The target is dihydropteroate synthase from Thermoanaerobacteraceae.

Target sequence: MKSEILKIDNLSEAKNELKKLNIEDVSVAIMASKAVFCVIKLKDVHPAAANIIKQEMLALGGEAAVERGCINMSIEKSQVVIMGTLKQYLKLLSKLKMQSGYFGLDIVIKEISEKIEPLLN

Starting minibinder sequence: SAQAEGRRLMSQLERLVEDVQKNREAFTEADLIELIQLVLAVRDLIQGGKGKDPQEVAKRLTAVRRSADEKIERARQ

The two are predicted to dock like this:
């Protein structure tokens, strides 16, 4: 038995690797976005928005790290490091759009969308 | 609907959070944690979360708003 680490930076690369397993195209399409991982750092996020992002991402099986002081709003703005698969980001955006317009989440949605756009190739 | 009620409550909650942040010195750490917990409860209503009663969340927001207004008024005197 042998192994290797794969570097998969976008959806096309993910699909190409999965196709090598001789599986159906529909299965490749379902799985590919789970193989693209991305870490996005946001700056100057309102603490309420940071808490929302963290809870949504945790519920999706991803993660978000927030600065100390977000839980009790002891800071006015937080950096947020979001960690997850492309599939998790797409679901996160869908969830956040339900709450857009509060605590600066419309700007967060725009930034995340722009950063993952190249990965959707 | 619970989602529509959640959005209405979140709008009210955003204004409350702004008032609390502008008068931070009038509030304890426990007060601020409760405020964040209320934000997350209203988020659950918007997301269609099970086990959240919109009337109970609205009642809780009303109580927190009243308490906050009293604390801000007291601090200004």

Every structure and every effect on binding described here is a computed prediction, not a measurement.

Relative to the starting binder, which serves as the first parent sequence, L40M seems to leave predicted complex formation unaffected. On the binder's second helix, leucine and methionine both lie against target N51, I52 and Q55. One hydrophobic side chain apparently substitutes for the other, and leucine stays.

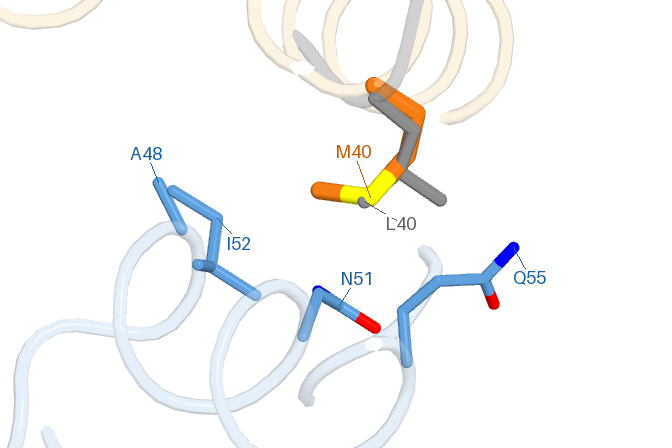
Binder change L40M, with the old side chain in gray, the new one in orange, and target A48, N51, I52 and Q55 in blue. Dashes in these pictures mark polar contacts in a single prediction; the text goes by what most predictions agree on, which may be fewer bonds.

With the parent sequence as the baseline, M10E lowers predicted affinity. M10, on the binder's first helix, rests on target Y102. Glutamate keeps that contact and adds a hydrogen bond to target Q99, but the backbone of binder R7 loses its bond to Y102. Partly burying a charge beside an aromatic ring may cost more than the new bond returns.

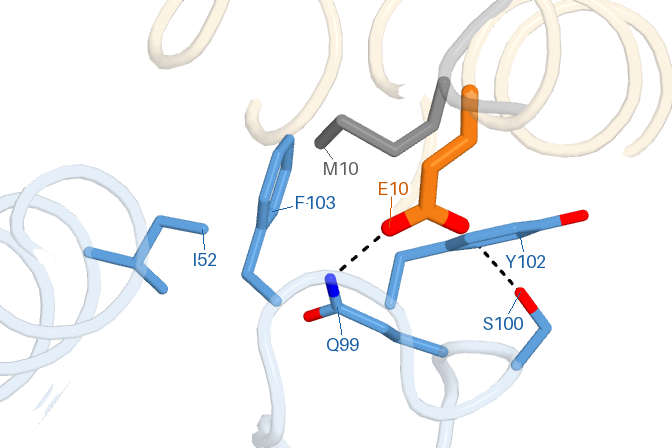
Binder change M10E beside target Q99, Y102 and F103.

For Q47E, the prediction is an affinity gain. This second-helix glutamine hydrogen-bonds to target E56 and the backbone of K95. Glutamate gives up both bonds, touches target M98 and sits near the like charge of E56. These contacts do not explain the improvement. The variant becomes the parent sequence.

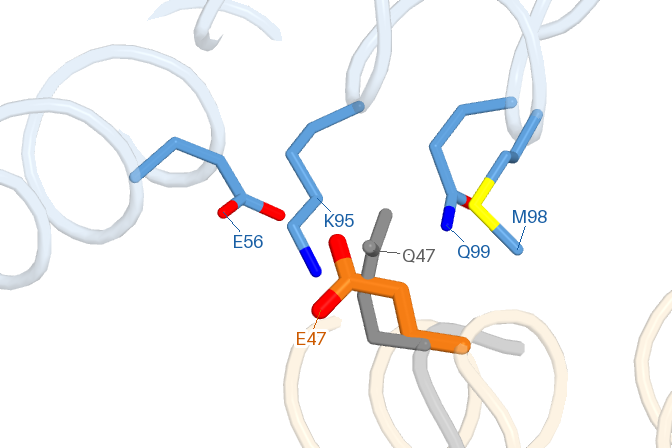
Binder change Q47E among target E56, K95, M98 and Q99.

A2T/L32T on the binder moves predicted binding up from the parent sequence. Position 2 has no lasting contact before or after. On the second helix, L32 touches target N72, whereas threonine also hydrogen-bonds to its backbone and meets M73. A small hydroxyl-bearing residue plausibly suits this target loop, although neither change is tested alone. Both are carried forward.

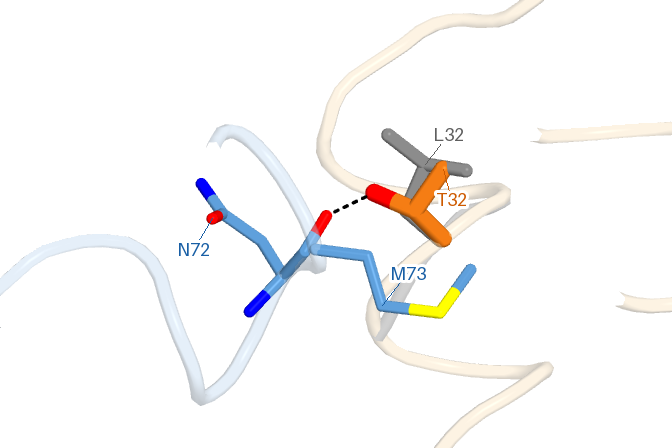
Binder change L32T next to target N72 and M73.

The variant I36L/R43N/I46K is predicted to underperform the parent sequence. Along the second helix, leucine at 36 trades target N51 for I71. Asparagine at 43 replaces the salt bridge to target E56 with hydrogen bonds to Q55 and E56. Lysine at 46 takes over the salt bridge but brings charge to a previously nonpolar contact with target M98. Any of these could account for the loss.

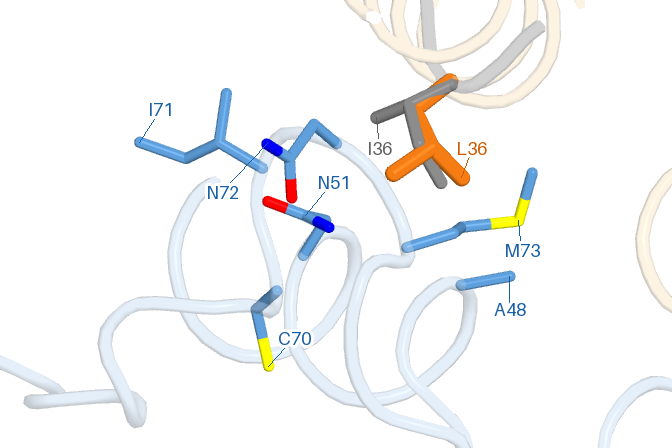
Binder change I36L with target A48, N51, I71 and M73.

Relative to the parent sequence, E14Q/I36T seems to disfavor the modelled complex. Glutamine at 14, on the first helix, keeps the hydrogen bond to the target F103 backbone but leaves Y102. Threonine at 36 bonds to the target I71 backbone while giving up A48 and M73. The added polar bond may be poor compensation for the lost packing.

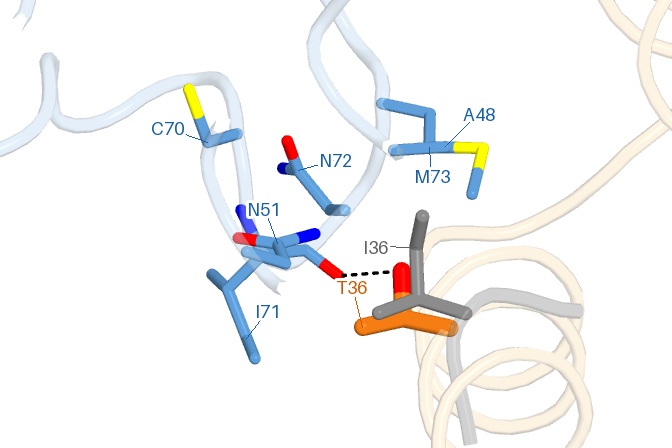
Binder change I36T near target A48, N51, I71 and M73.

Taking the parent sequence as the baseline, L35K sharply lowers expected affinity. Both side chains reach target M73 from the second helix, so the contacts alone offer no explanation. A likely reason is chemical: leucine gives methionine a nonpolar neighbor, whereas lysine carries a charge that is costly to shield from water and might also unsettle the binder's fold.

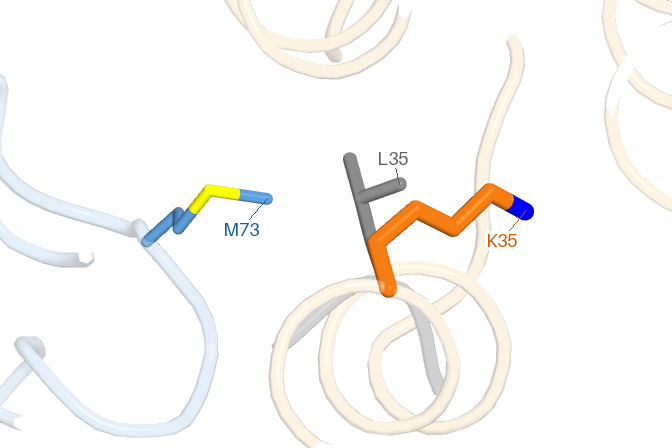
Binder change L35K beside target M73.

For I46V, the computed outcome is an affinity loss. Valine still meets target M98 and Q99, but with one carbon fewer it may fill the space less well. Contacts also shift elsewhere, with binder Q21 no longer resting on target H46 and binder V39 leaving target A48. Isoleucine is retained.

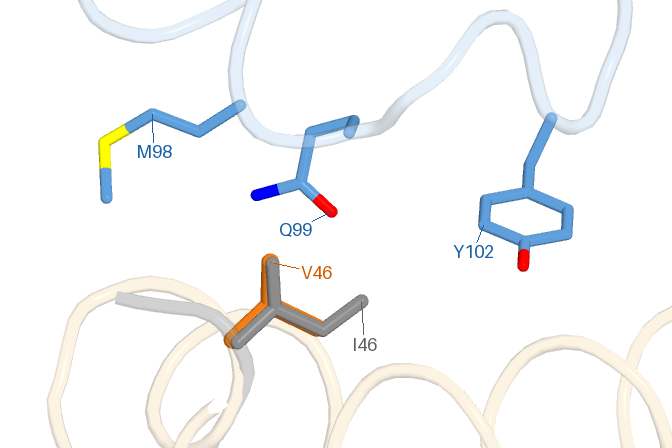
Binder change I46V with target M98, Q99 and Y102.

Q3A/I36F/V42A on the binder sends predicted binding above that of the parent sequence. Position 3 loses only a glancing contact with target M98, and position 42 has no stable target contact either way. Phenylalanine at 36 keeps target A48 and M73, releases N51 and adds P47 and I71, a nonpolar patch well suited to a broad ring. Nearby, binder R24 gains target M73 as binder L35 loses it, and binder T32 moves its hydrogen bond to the target I71 backbone. The ring is a plausible contributor, though its effect is not isolated. All three changes enter the parent sequence.

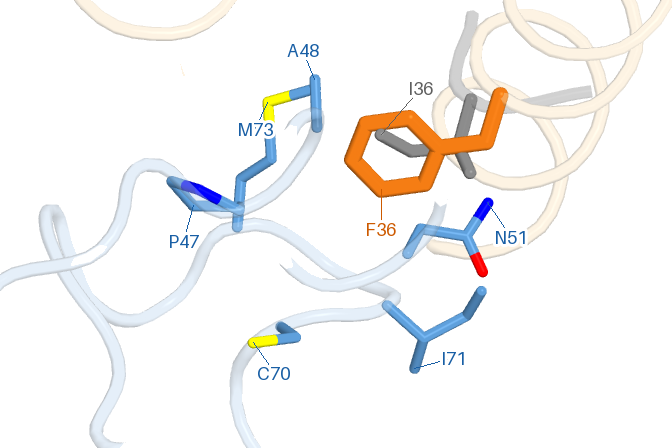
Binder change I36F among target P47, A48, I71 and M73.

The variant L13A/Q21M/R24M is expected to perform far below the parent sequence. On the first helix, alanine at 13 loses a faint contact with target F103. Both methionines touch target M73, but the one at 21 exchanges a hydrogen bond with target H46 for packing against P47. That lost bond may matter, as may the removal of leucine's bulk from the binder.

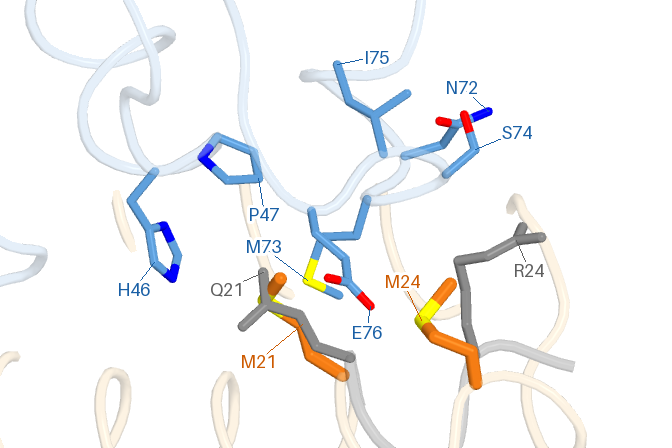
Binder changes Q21M/R24M near target H46, P47 and M73.

Compared with the parent sequence, R7Y/E14R/Q21R seems to strongly disfavor predicted complex formation. Tyrosine at 7 bonds to the target M98 backbone, while the bond to Y102 disappears. Arginine at 14 loses both packing and hydrogen bonding with target F103. Arginine at 21 keeps target H46 and adds a bond to the E76 backbone, which suggests that the damage lies around the target's aromatic pair.

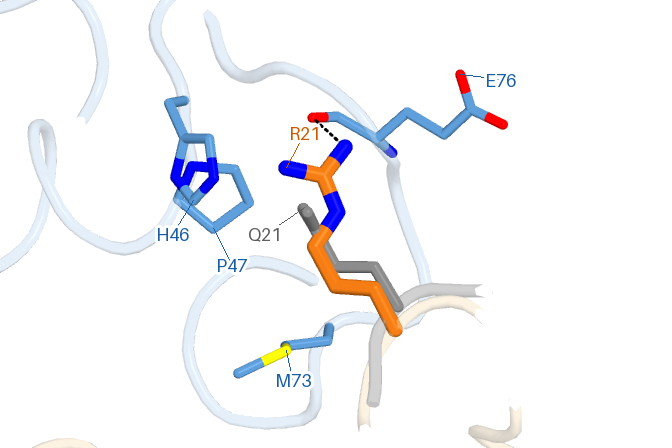
Binder change Q21R with target H46, P47, M73 and E76.

Against the parent baseline, E29H/T32F greatly lowers modelled affinity. Binder E29 rests on target N72, whereas histidine only grazes I71 and N72. Phenylalanine at 32 still touches target N72 and M73 but has no hydroxyl for the I71 backbone. Bulk appears to be a poor replacement for a close polar fit, though the two effects cannot be separated.

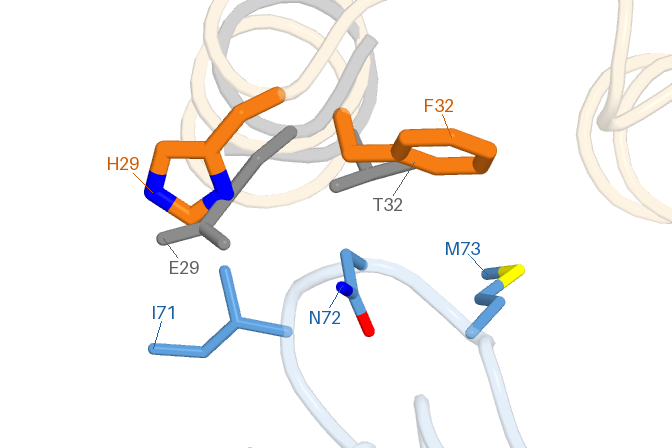
Binder changes E29H/T32F beside target I71, N72 and M73.

For R7I/M10F/L40T, the prediction is a large affinity loss. Position 7 loses its backbone hydrogen bond to target Y102, and binder S11 also stops bonding to that tyrosine. Phenylalanine at 10 adds target Q99, while threonine at 40 trades packing on target I52 and Q55 for a hydrogen bond to Q55. A disturbed fit at Y102 and less nonpolar cover for I52 are both possible causes.

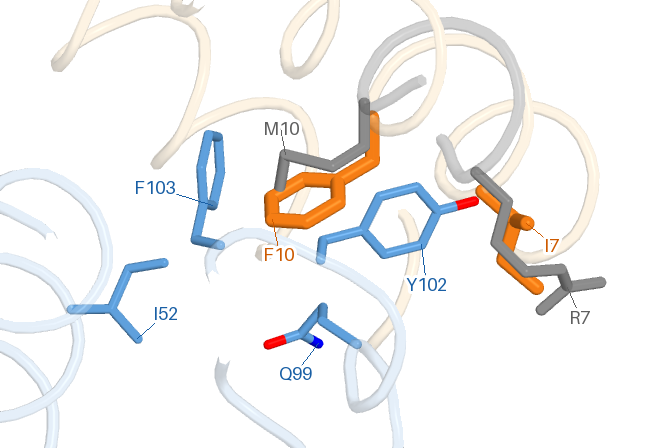
Binder changes R7I/M10F with target I52, Q99, Y102 and F103.

M10L/Q21K/E47R on the binder takes computed binding far below the parent sequence. Leucine at 10 loses target F103. Lysine at 21 leaves target H46 for a salt bridge with E76, and arginine at 47 pairs with target E56 but approaches the positive K95. The new charge pairs do not rescue the variant, perhaps because salt bridges near water often contribute little.

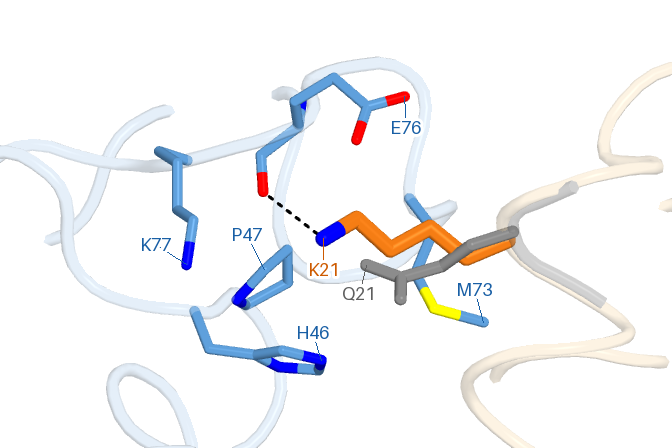
Binder change Q21K near target H46, M73 and E76.

The variant R24A/E47P is predicted to fall well short of the parent sequence. Alanine at 24 touches target S74 instead of M73. Proline keeps the contact with target M98 but lacks the amide hydrogen that a helix normally uses. Binder R7, E14 and Q21 lose their hydrogen bonds to target Y102, F103 and H46, respectively, suggesting that the whole binder shifts.

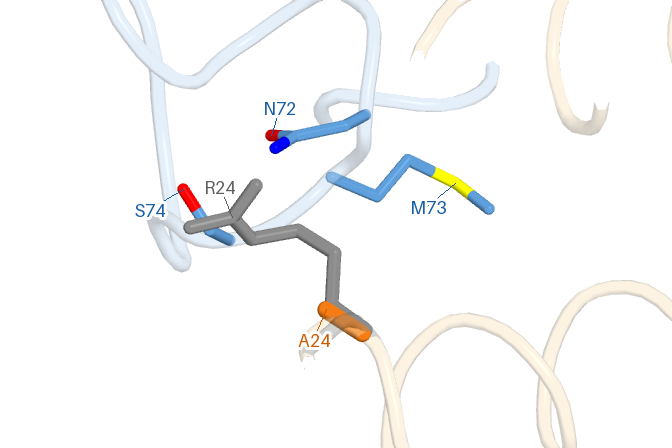
Binder change R24A near target N72, M73 and S74, with the old binder laid onto the new pose.

Relative to the parent sequence, M10F/R43Y seems to strongly disfavor the modelled complex. Phenylalanine at 10 adds target I52 and Q99. Tyrosine at 43 also reaches I52 and bonds to the target K95 backbone, but cannot form the salt bridge with E56. Binder R7 and S11 lose their bonds to target Y102, as in the other variant containing M10F, so the larger ring may crowd this region.

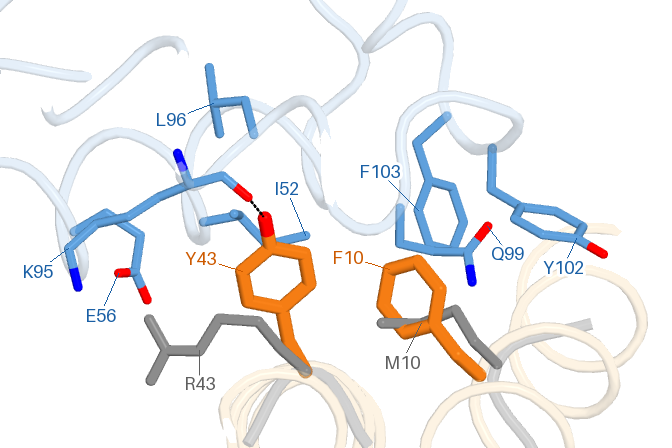
Binder changes M10F/R43Y among target I52, E56, K95, Q99 and Y102.

With the parent sequence as the reference, Q21K/T32L/F36L steeply lowers predicted affinity. Here lysine at 21 keeps the hydrogen bond to target H46 while pairing with E76. Leucine at 32, however, loses the bond to the target I71 backbone and moves to S74, and leucine at 36 no longer covers target P47 and A48. A looser fit at these two positions is a reasonable inference.

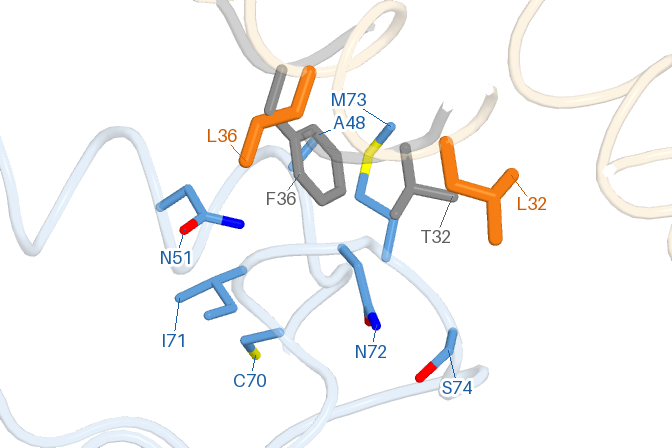
Binder changes T32L/F36L with target A48, N51, I71, M73 and S74.

For V20A/L40M, the expected result is a large affinity loss. Binder V20, on the first helix, lies against target M73, a contact that alanine does not sustain. Methionine at 40 keeps target I52 and Q55 and adds N51. Because L40M alone is neutral in the starting sequence, V20A is the likelier cause, although the background differs.

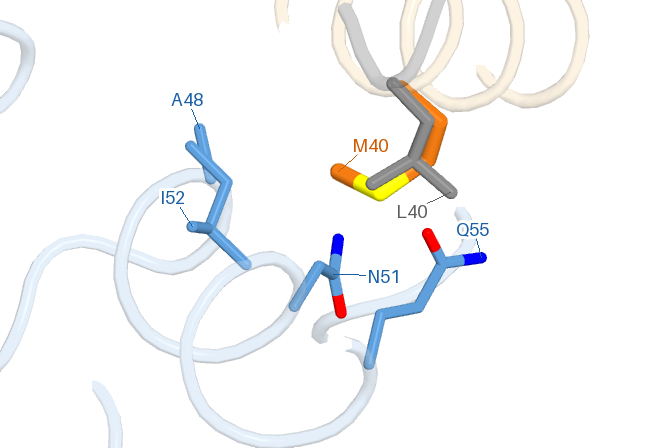
Binder change L40M beside target A48, N51, I52 and Q55.

F36W on the binder leaves predicted binding about level with the parent sequence. Tryptophan covers the same target residues, P47, A48, I71 and M73, and adds hydrogen bonding to the backbone of C70 and I71. The lack of a gain suggests that aromatic coverage matters more here than polar bonding. Phenylalanine stays.

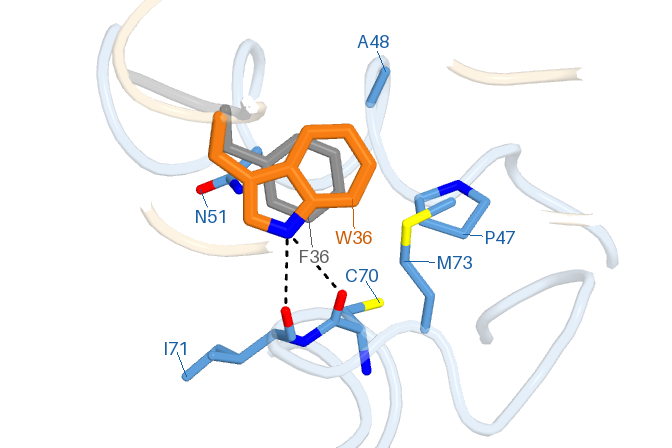
Binder change F36W among target P47, A48, C70, I71 and M73.

The best design overall carries A2T/Q3A/L32T/I36F/V42A/Q47E. It is predicted to bind far better than the starting sequence, and its interface is modelled with confidence.

Final sequence: STAAEGRRLMSQLERLVEDVQKNREAFTEADTIELFQLVLAARDLIEGGKGKDPQEVAKRLTAVRRSADEKIERARQ

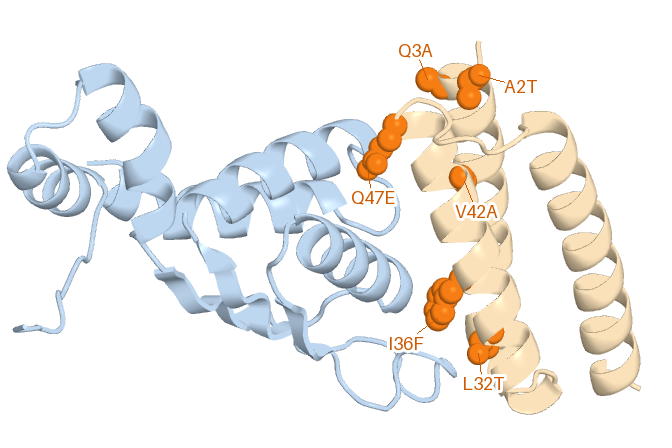
The whole final complex, with the target in pale blue, the binder in pale orange and the side chains that differ from the start as orange spheres.

The predictions favor a binder whose two contacting helices span the target from the loop around M73 to the aromatic pair Y102 and F103. At the M73 end, they favor an aromatic residue at binder position 36, a small hydrogen-bonding residue at 32, nonpolar side chains at 20 and 35, and glutamine at 21 facing target H46. At the aromatic pair, the best design uses binder M10, E14 and V17 for packing, with hydrogen bonds from R7, S11 and E14. Between these ends, hydrophobic binder residues 39 and 40 cover target I52, binder R43 pairs with target E56, and binder I46 rests on target M98 and Q99. Glutamate is preferred to glutamine at binder position 47, for reasons the contacts do not reveal.

Single changes argue against glutamate at binder position 10, a shorter side chain at 46 and, most strongly, lysine at 35. Combined changes argue, with less certainty about each position, against bulk at 32, smaller residues at 20 or 36, phenylalanine at 10, proline in the second helix, and replacing R7, E14 or R43. Extra hydrogen bonds and salt bridges generally fail to raise predicted affinity when they come at the expense of existing packing.